Biochemist: The target is the very short patch repair endonuclease from Pseudomonadota: MGSFNLPTTPQRSRIMSAIRGRDNISTERRMVKILRSQKISGWRRHMKLPGSPDFAFPVGHVAVFVHGCFWHGCPRCYKEPRSNVEYWREKIARNRKRDAKVARQLRRLSWRVLSFWEHSLGDADAVAARIRRALINRLG

The starting binder is a nanobody, numbered sequentially along its chain: QVQLVESGGGLVQPGGRLRLSCAASGFTSSIDVMQWYRQSPGTERELVAAINIETGGTDYGDSVKGRFTISRDNAKTTVYLEMNSLKPEDTATYYCSALTTKRTYWGRGTQVTVSS

Folding the sequences together gives this model.
Amino acid sequence: MGSFNLPTTPQRSRIMSAIRGRDNISTERRMVKILRSQKISGWRRHMKLPGSPDFAFPVGHVAVFVHGCFWHGCPRCYKEPRSNVEYWREKIARNRKRDAKVARQLRRLSWRVLSFWEHSLGDADAVAARIRRALINRLG
Amino acid sequence: QVQLVESGGGLVQPGGRLRLSCAASGFTSSIDVMQWYRQSPGTERELVAAINIETGGTDYGDSVKGRFTISRDNAKTTVYLEMNSLKPEDTATYYCSALTTKRTYWGRGTQVTVSS
């Protein structure tokens, strides 16, 4: 049966799989908790917009992305794996290029784009302040 | 302390008009944005209209655009929601909200019922 053909140790493989599986769900759930605890309403999830923002505020035209620190190569959190280095470097580069293209597409549609690293979700007040400032600025 | 007090709710027939007011008091710093939300039982709270208190810039939810108008008084302490061409689906509790960069404040709400 064996370890699903991963070249890393079983423990490392399990940690990496858990991180990947939780990035989309965990970061969305954490942001929802922040928005609700900070009493910020008016957001929609999964609006049909370029890049499928994690959250969008239709009144104010603010799109919000939450980037997993591993998948998007966060300068603070990312530790380059010792194996499959070229694969991971290429994957991070593709994600960054896609993120930039999406942001340009949204700005051409007159949307303000906010991006948060997953690790920054630990500071709910700072996250909320950035969102409120964007909404305020969009109205004048 | 800080208060947002809504008024002007009531019962009105379809096609009718209603004007809501939200008076802000007790704020030690300037409010940046005032907003109107609404919520019907069993649904999620919906942002209806927003106004930047300093500039007067506005935006509206798609379901009310063209029918509702948000405005502010000269003293910038009260905002209004003028509701025209009211429909049964506009029936909801309407909440006033104030935004600063640090906090979001909420009023207690006022009931609007559109029914024949």

Structural biologist: Every structure and binding outcome here is computed, and none is measured.

Biochemist: Will the target be bound less tightly after L99D in the binder?

Structural biologist: Yes, much less tightly, by prediction. L99, in CDR3, rests against the target's R132, and with aspartate there, no reliable complex emerges. An acid beside an arginine sounds attractive, but this spot probably needs nonpolar contact, and a partly buried charge is costly.

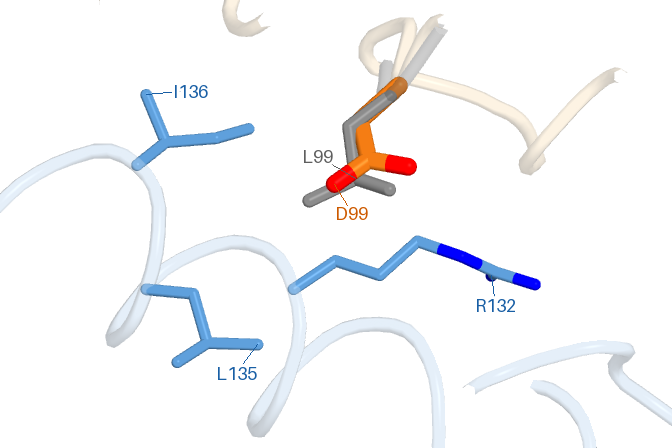
L99D laid onto the earlier pose near target R132, L135 and I136, with the old side chain gray, the new one orange and target residues blue. Dashes in these pictures mark polar contacts in a single prediction; a bond that most other predictions lack is treated as absent in the text.

Biochemist: Should N52Q go into the affinity-maturation round?

Structural biologist: No; it is predicted to undermine binding badly. N52, in CDR2, hydrogen-bonds to the backbone of target I136 and lies against L139. The glutamine mutant cannot be placed with confidence. It keeps the amide, but an extra carbon may push that group out of position.

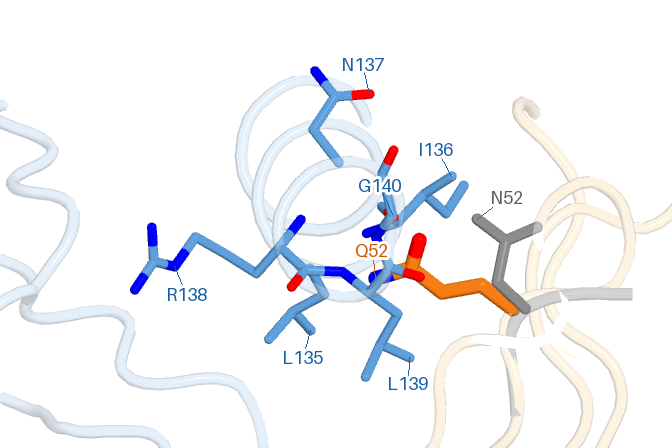
N52Q laid onto the earlier pose, with target residues L135 through G140.

Biochemist: True or false: with R103G, the binder no longer binds as well as the best design so far.

Structural biologist: True, predicted binding is far weaker, and the binding mode becomes uncertain. R103, in CDR3, only grazes target R132, so its contacts don't explain a loss this large. Glycine might loosen the loop in this sequence.

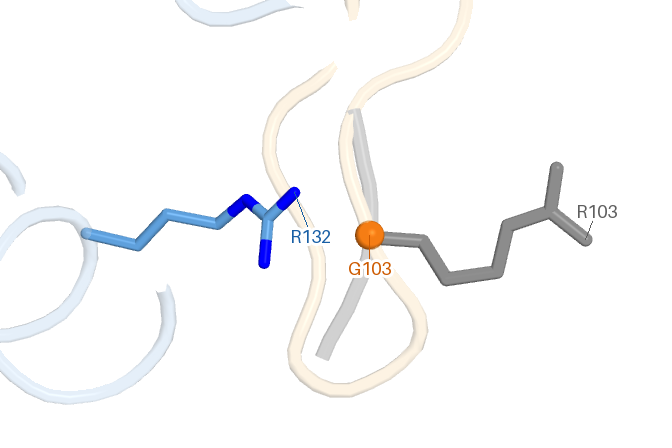
R103G laid onto the earlier pose beside target R132.

Biochemist: Does A50V loosen the hold on the target?

Structural biologist: Yes, greatly, in the prediction. A50, in CDR2, makes glancing contact with target V59 and L139, while the valine mutant has no dependable placement. The space may be too tight for a branched side chain.

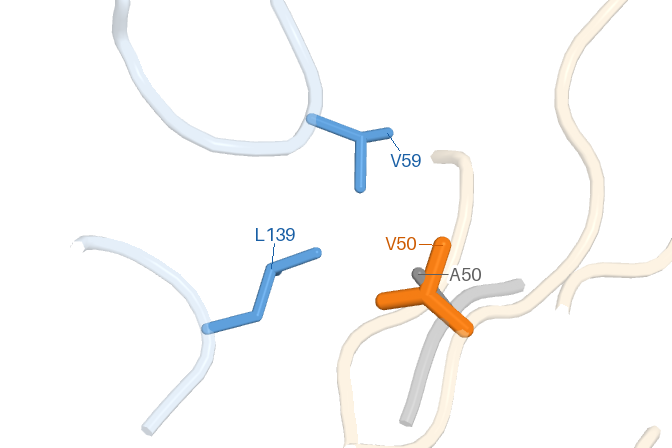
A50V with target V59 and L139.

Biochemist: Is T104G one to take into affinity maturation?

Structural biologist: No; expected binding falls sharply. T104, in CDR3, leans on target K39 and hydrogen-bonds to R132. Glycine has no side chain to offer either residue, which plausibly explains why no convincing complex forms.

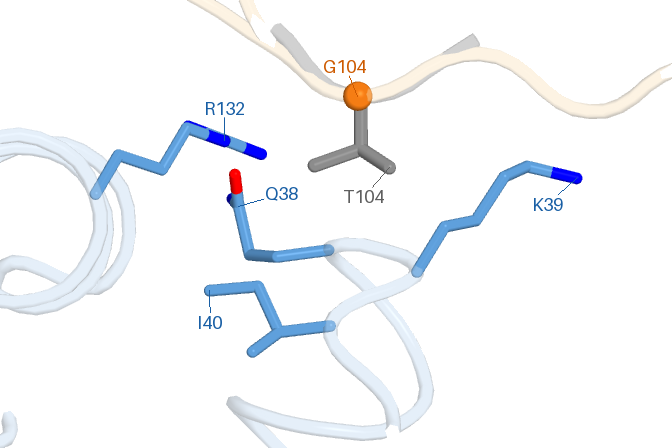
T104G with target Q38, K39, I40 and R132.

Biochemist: True or false: T101I leaves the binder with a weaker grip.

Structural biologist: False; it is predicted to bind far better. T101, in CDR3, sits against target R133. Isoleucine keeps that contact, reaches A129 and gains a hydrogen bond from its backbone to R132. A nonpolar side chain seems to suit this stretch of helix, where alanine and the arginine's carbon chain offer a greasy surface. This mutant becomes the best design so far.

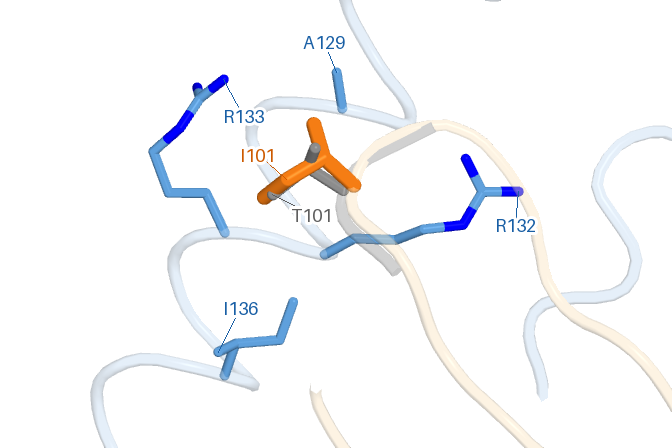
T101I with target A129, R132, R133 and I136.

Biochemist: Will the target be held less tightly after adding T100Q?

Structural biologist: No, more tightly, according to the prediction. Threonine and glutamine at this CDR3 position both just skim target R132 and I136, so the contacts don't account for the gain. The best design so far now carries T101I and T100Q.

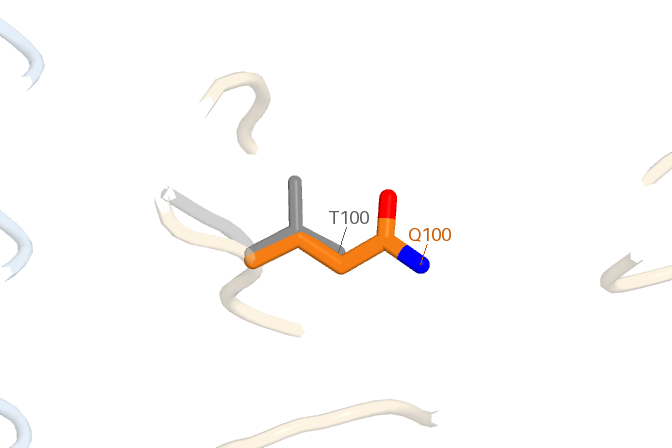
T100Q, with no target residue close enough to be drawn.

Biochemist: Should R103K join them?

Structural biologist: Optional; predicted binding is about the same. Lysine keeps the positive charge and, like arginine, only brushes target R132, so little changes at the interface. R103 stays.

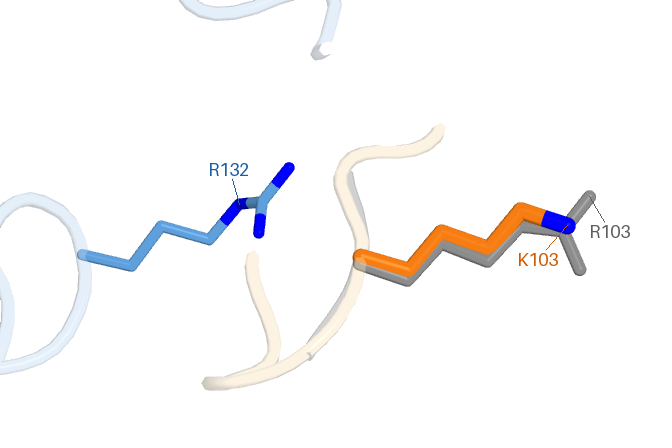
R103K beside target R132.

Biochemist: True or false: with D32E, binding falls short of the best design so far.

Structural biologist: True, the mutant is predicted to bind less well. D32, in CDR1, contacts target I136, and so does glutamate. With the same charge and the same partner, the cause is unclear, though the longer side chain may fit less comfortably. D32 stays.

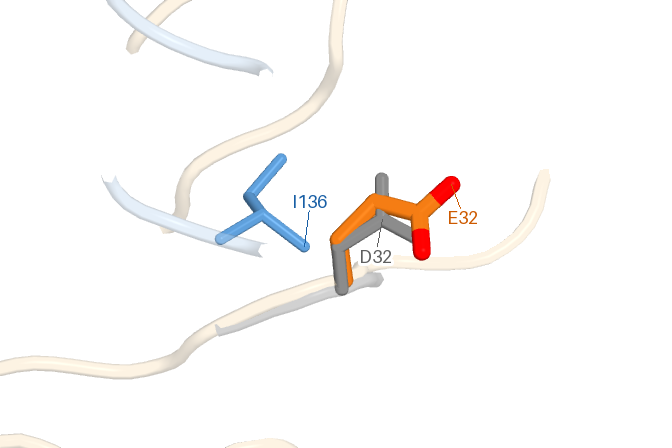
D32E beside target I136.

Biochemist: With T101I and T100Q in place, does R103G weaken the hold?

Structural biologist: No, the modelled hold is about equally tight. Position 103 still makes only marginal contact with target R132, although the binder's K102 loses its backbone hydrogen bond to that residue. The same mutation was very damaging in the starting design, so the altered CDR3 may have made the loop more tolerant. With nothing gained, R103 is kept.

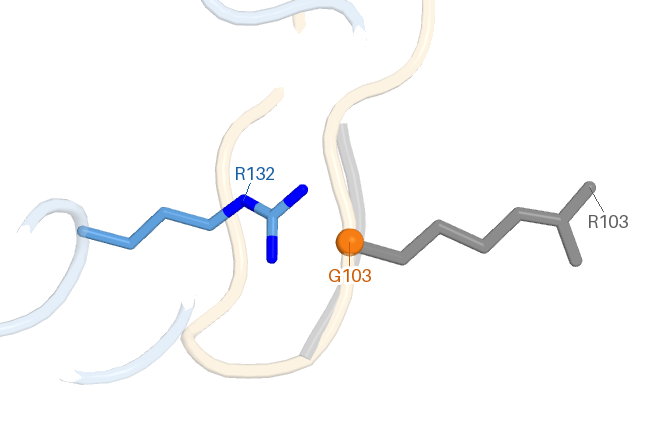
R103G beside target R132.

Biochemist: Does I101F belong in the maturation round?

Structural biologist: No; it is expected to damage binding severely. I101 lies against target A129 and R133, and its backbone bonds to R132. With phenylalanine, the prediction settles on no trustworthy arrangement. The ring is nonpolar too, but probably too bulky for this site.

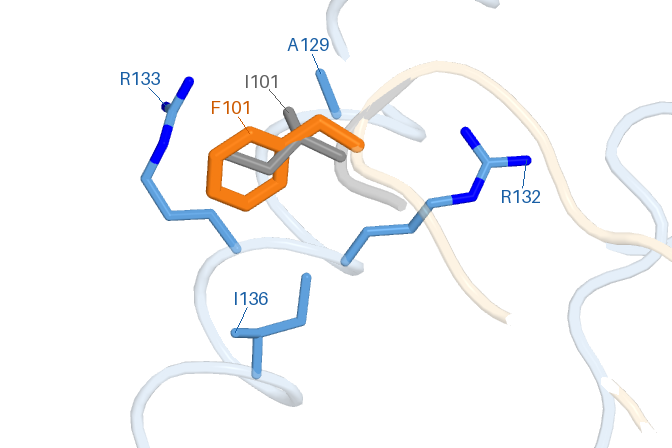
I101F with target A129, R132, R133 and I136.

Biochemist: True or false: I101V costs the binder some affinity.

Structural biologist: False; it is predicted to bind about as well. Valine gives up the contact with target R133 but keeps A129 and the backbone bond to R132. Valine is nearly the shape of the original threonine, which suggests that replacing the hydroxyl with a nonpolar group matters more than isoleucine's extra length. I101 remains.

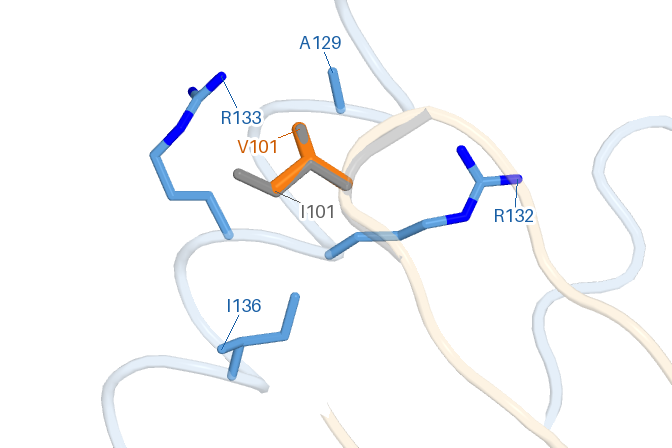
I101V with target A129, R132, R133 and I136.

Biochemist: Will the target be bound less tightly after L99F?

Structural biologist: Yes, less tightly, as modelled. By now L99 touches both R132 and I136 of the target. Phenylalanine keeps those and adds L135, while the binder's I101 picks up I136. The added contacts bring no benefit, perhaps because the ring strains the fit. Aspartate also fared poorly here, so a medium-sized nonpolar residue looks preferable, and L99 stays.

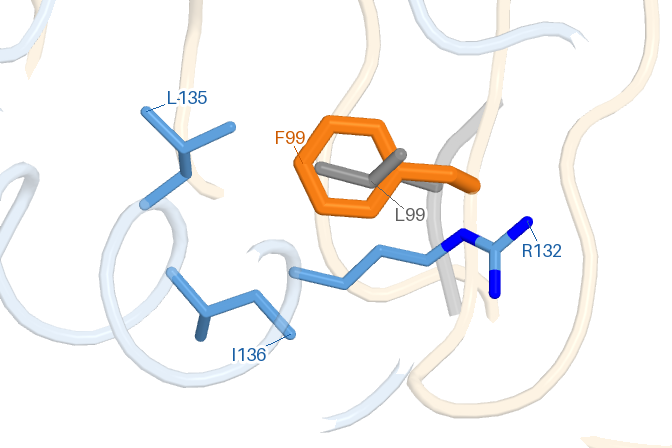
L99F with target R132, L135 and I136.

Biochemist: Should the binder's D59K go into affinity maturation?

Structural biologist: Yes; it is predicted to boost binding. D59, in CDR2, touches the target's V59 and hydrogen-bonds to the backbone of G60. Lysine drops both and lies against target L139. Its neighbors adjust: the binder's A50 settles against L139, N52 shifts from L139 to G140, and T55 loses its hydrogen bond to the L139 backbone. Lysine's long carbon chain may help enclose that leucine well enough to outweigh the lost bonds. D59K joins T101I and T100Q in the best design so far.

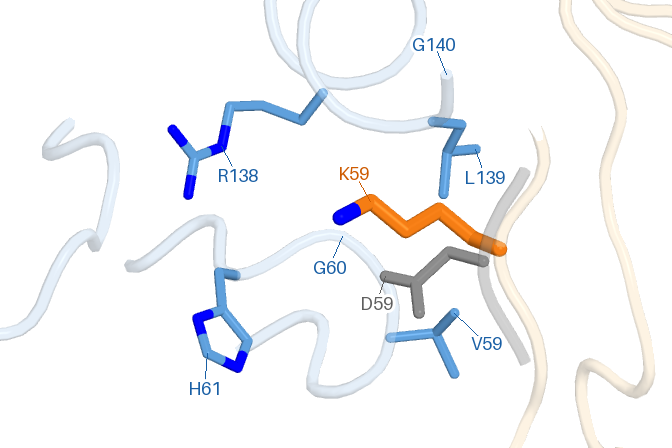
The binder's D59K with target V59, G60, H61, R138, L139 and G140.

Biochemist: True or false: alongside D59K, I101V makes for a weaker binder.

Structural biologist: False; computed binding is again about level. In this background, isoleucine and valine make the same contacts, resting on target A129 and bonding through the backbone to R132. That fits the idea that either compact nonpolar residue will do. I101 is retained.

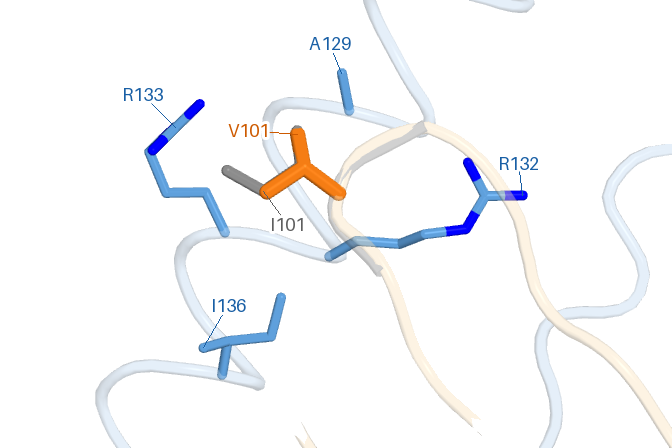
I101V in the D59K background, with target A129, R132, R133 and I136.

Biochemist: Is the target held less tightly after T104D?

Structural biologist: Yes, far less tightly in the prediction, with no well-defined complex. T104 contacts target K39 and hydrogen-bonds to R132, so an acid might seem a natural partner for both. Yet aspartate fares as poorly as glycine did, suggesting that the site depends on threonine's branched shape and neutral hydroxyl. T104 stays.

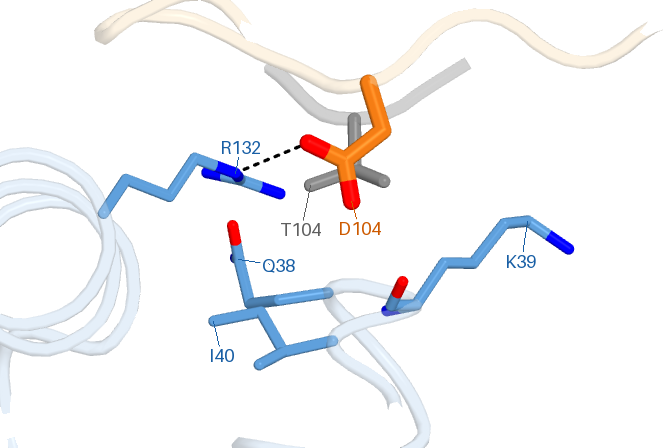
T104D with target Q38, K39, I40 and R132.

Biochemist: Should V33L go into the maturation round?

Structural biologist: Optional; predicted binding is essentially unaffected. V33, in CDR1, nestles against target I136 and L139, and leucine does likewise. Elsewhere, the binder's T104 gains a hydrogen bond to the backbone of target Q38, without a net advantage. This nonpolar patch seems to accept either side chain, and V33 is kept.

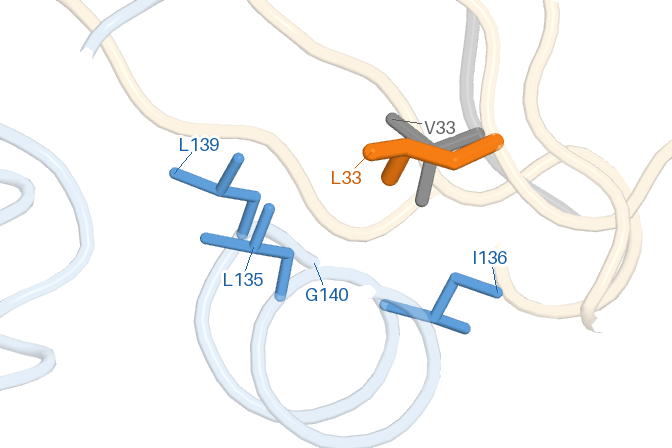
V33L with target L135, I136, L139 and G140.

Biochemist: Which design comes out best overall?

Structural biologist: The one carrying D59K, T100Q and T101I. It is predicted to bind far better than the starting nanobody, with a confidently modelled interface. Its sequence is: QVQLVESGGGLVQPGGRLRLSCAASGFTSSIDVMQWYRQSPGTERELVAAINIETGGTKYGDSVKGRFTISRDNAKTTVYLEMNSLKPEDTATYYCSALQIKRTYWGRGTQVTVSS

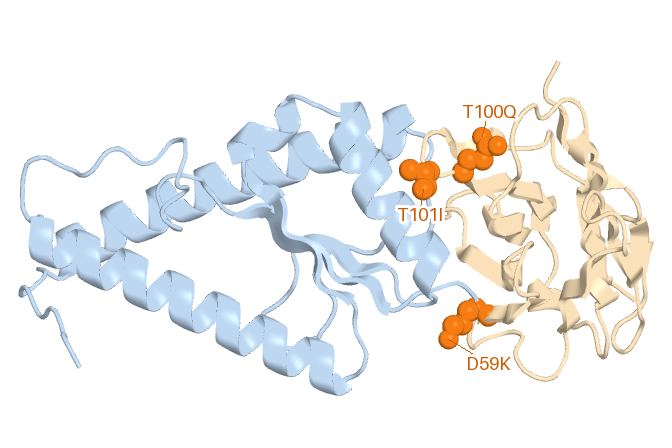
The whole final complex, with the target pale blue, the binder pale orange and the side chains that differ from the start as orange spheres.

Biochemist: So what does this target want from a binder?

Structural biologist: The predictions favor compact nonpolar side chains along the target helix bearing A129, R132 and I136. On the binder, that means leucine at 99 and isoleucine or valine at 101, with the backbones of 101 and 102 bonding to R132. Threonine is favored at 104, where it links target R132 and K39. Glutamine is preferred to threonine at 100, for reasons the contacts don't reveal.

Around target I136, L139 and G140, the predictions favor aspartate at binder position 32, valine or leucine at 33, a small alanine at 50, asparagine at 52 and lysine at 59.

The binder's framework contributes too. Y37 and W106 hydrogen-bond to the backbone of the target's K39 to S41 loop, L47 meets target V59 and L139, and E44 forms a salt bridge with target R36. No mutant tests those positions, so their importance is inferred from contacts alone.

The predictions argue against aromatic rings at binder positions 99 and 101, the larger residues tried at 32, 50 and 52, and glycine at 104. Glycine at 103 is tolerated in one background and damaging in another. They also disfavor aspartate at 99 or 104, despite the positive target residues nearby: at those positions, a close fit appears to matter more than opposite charge.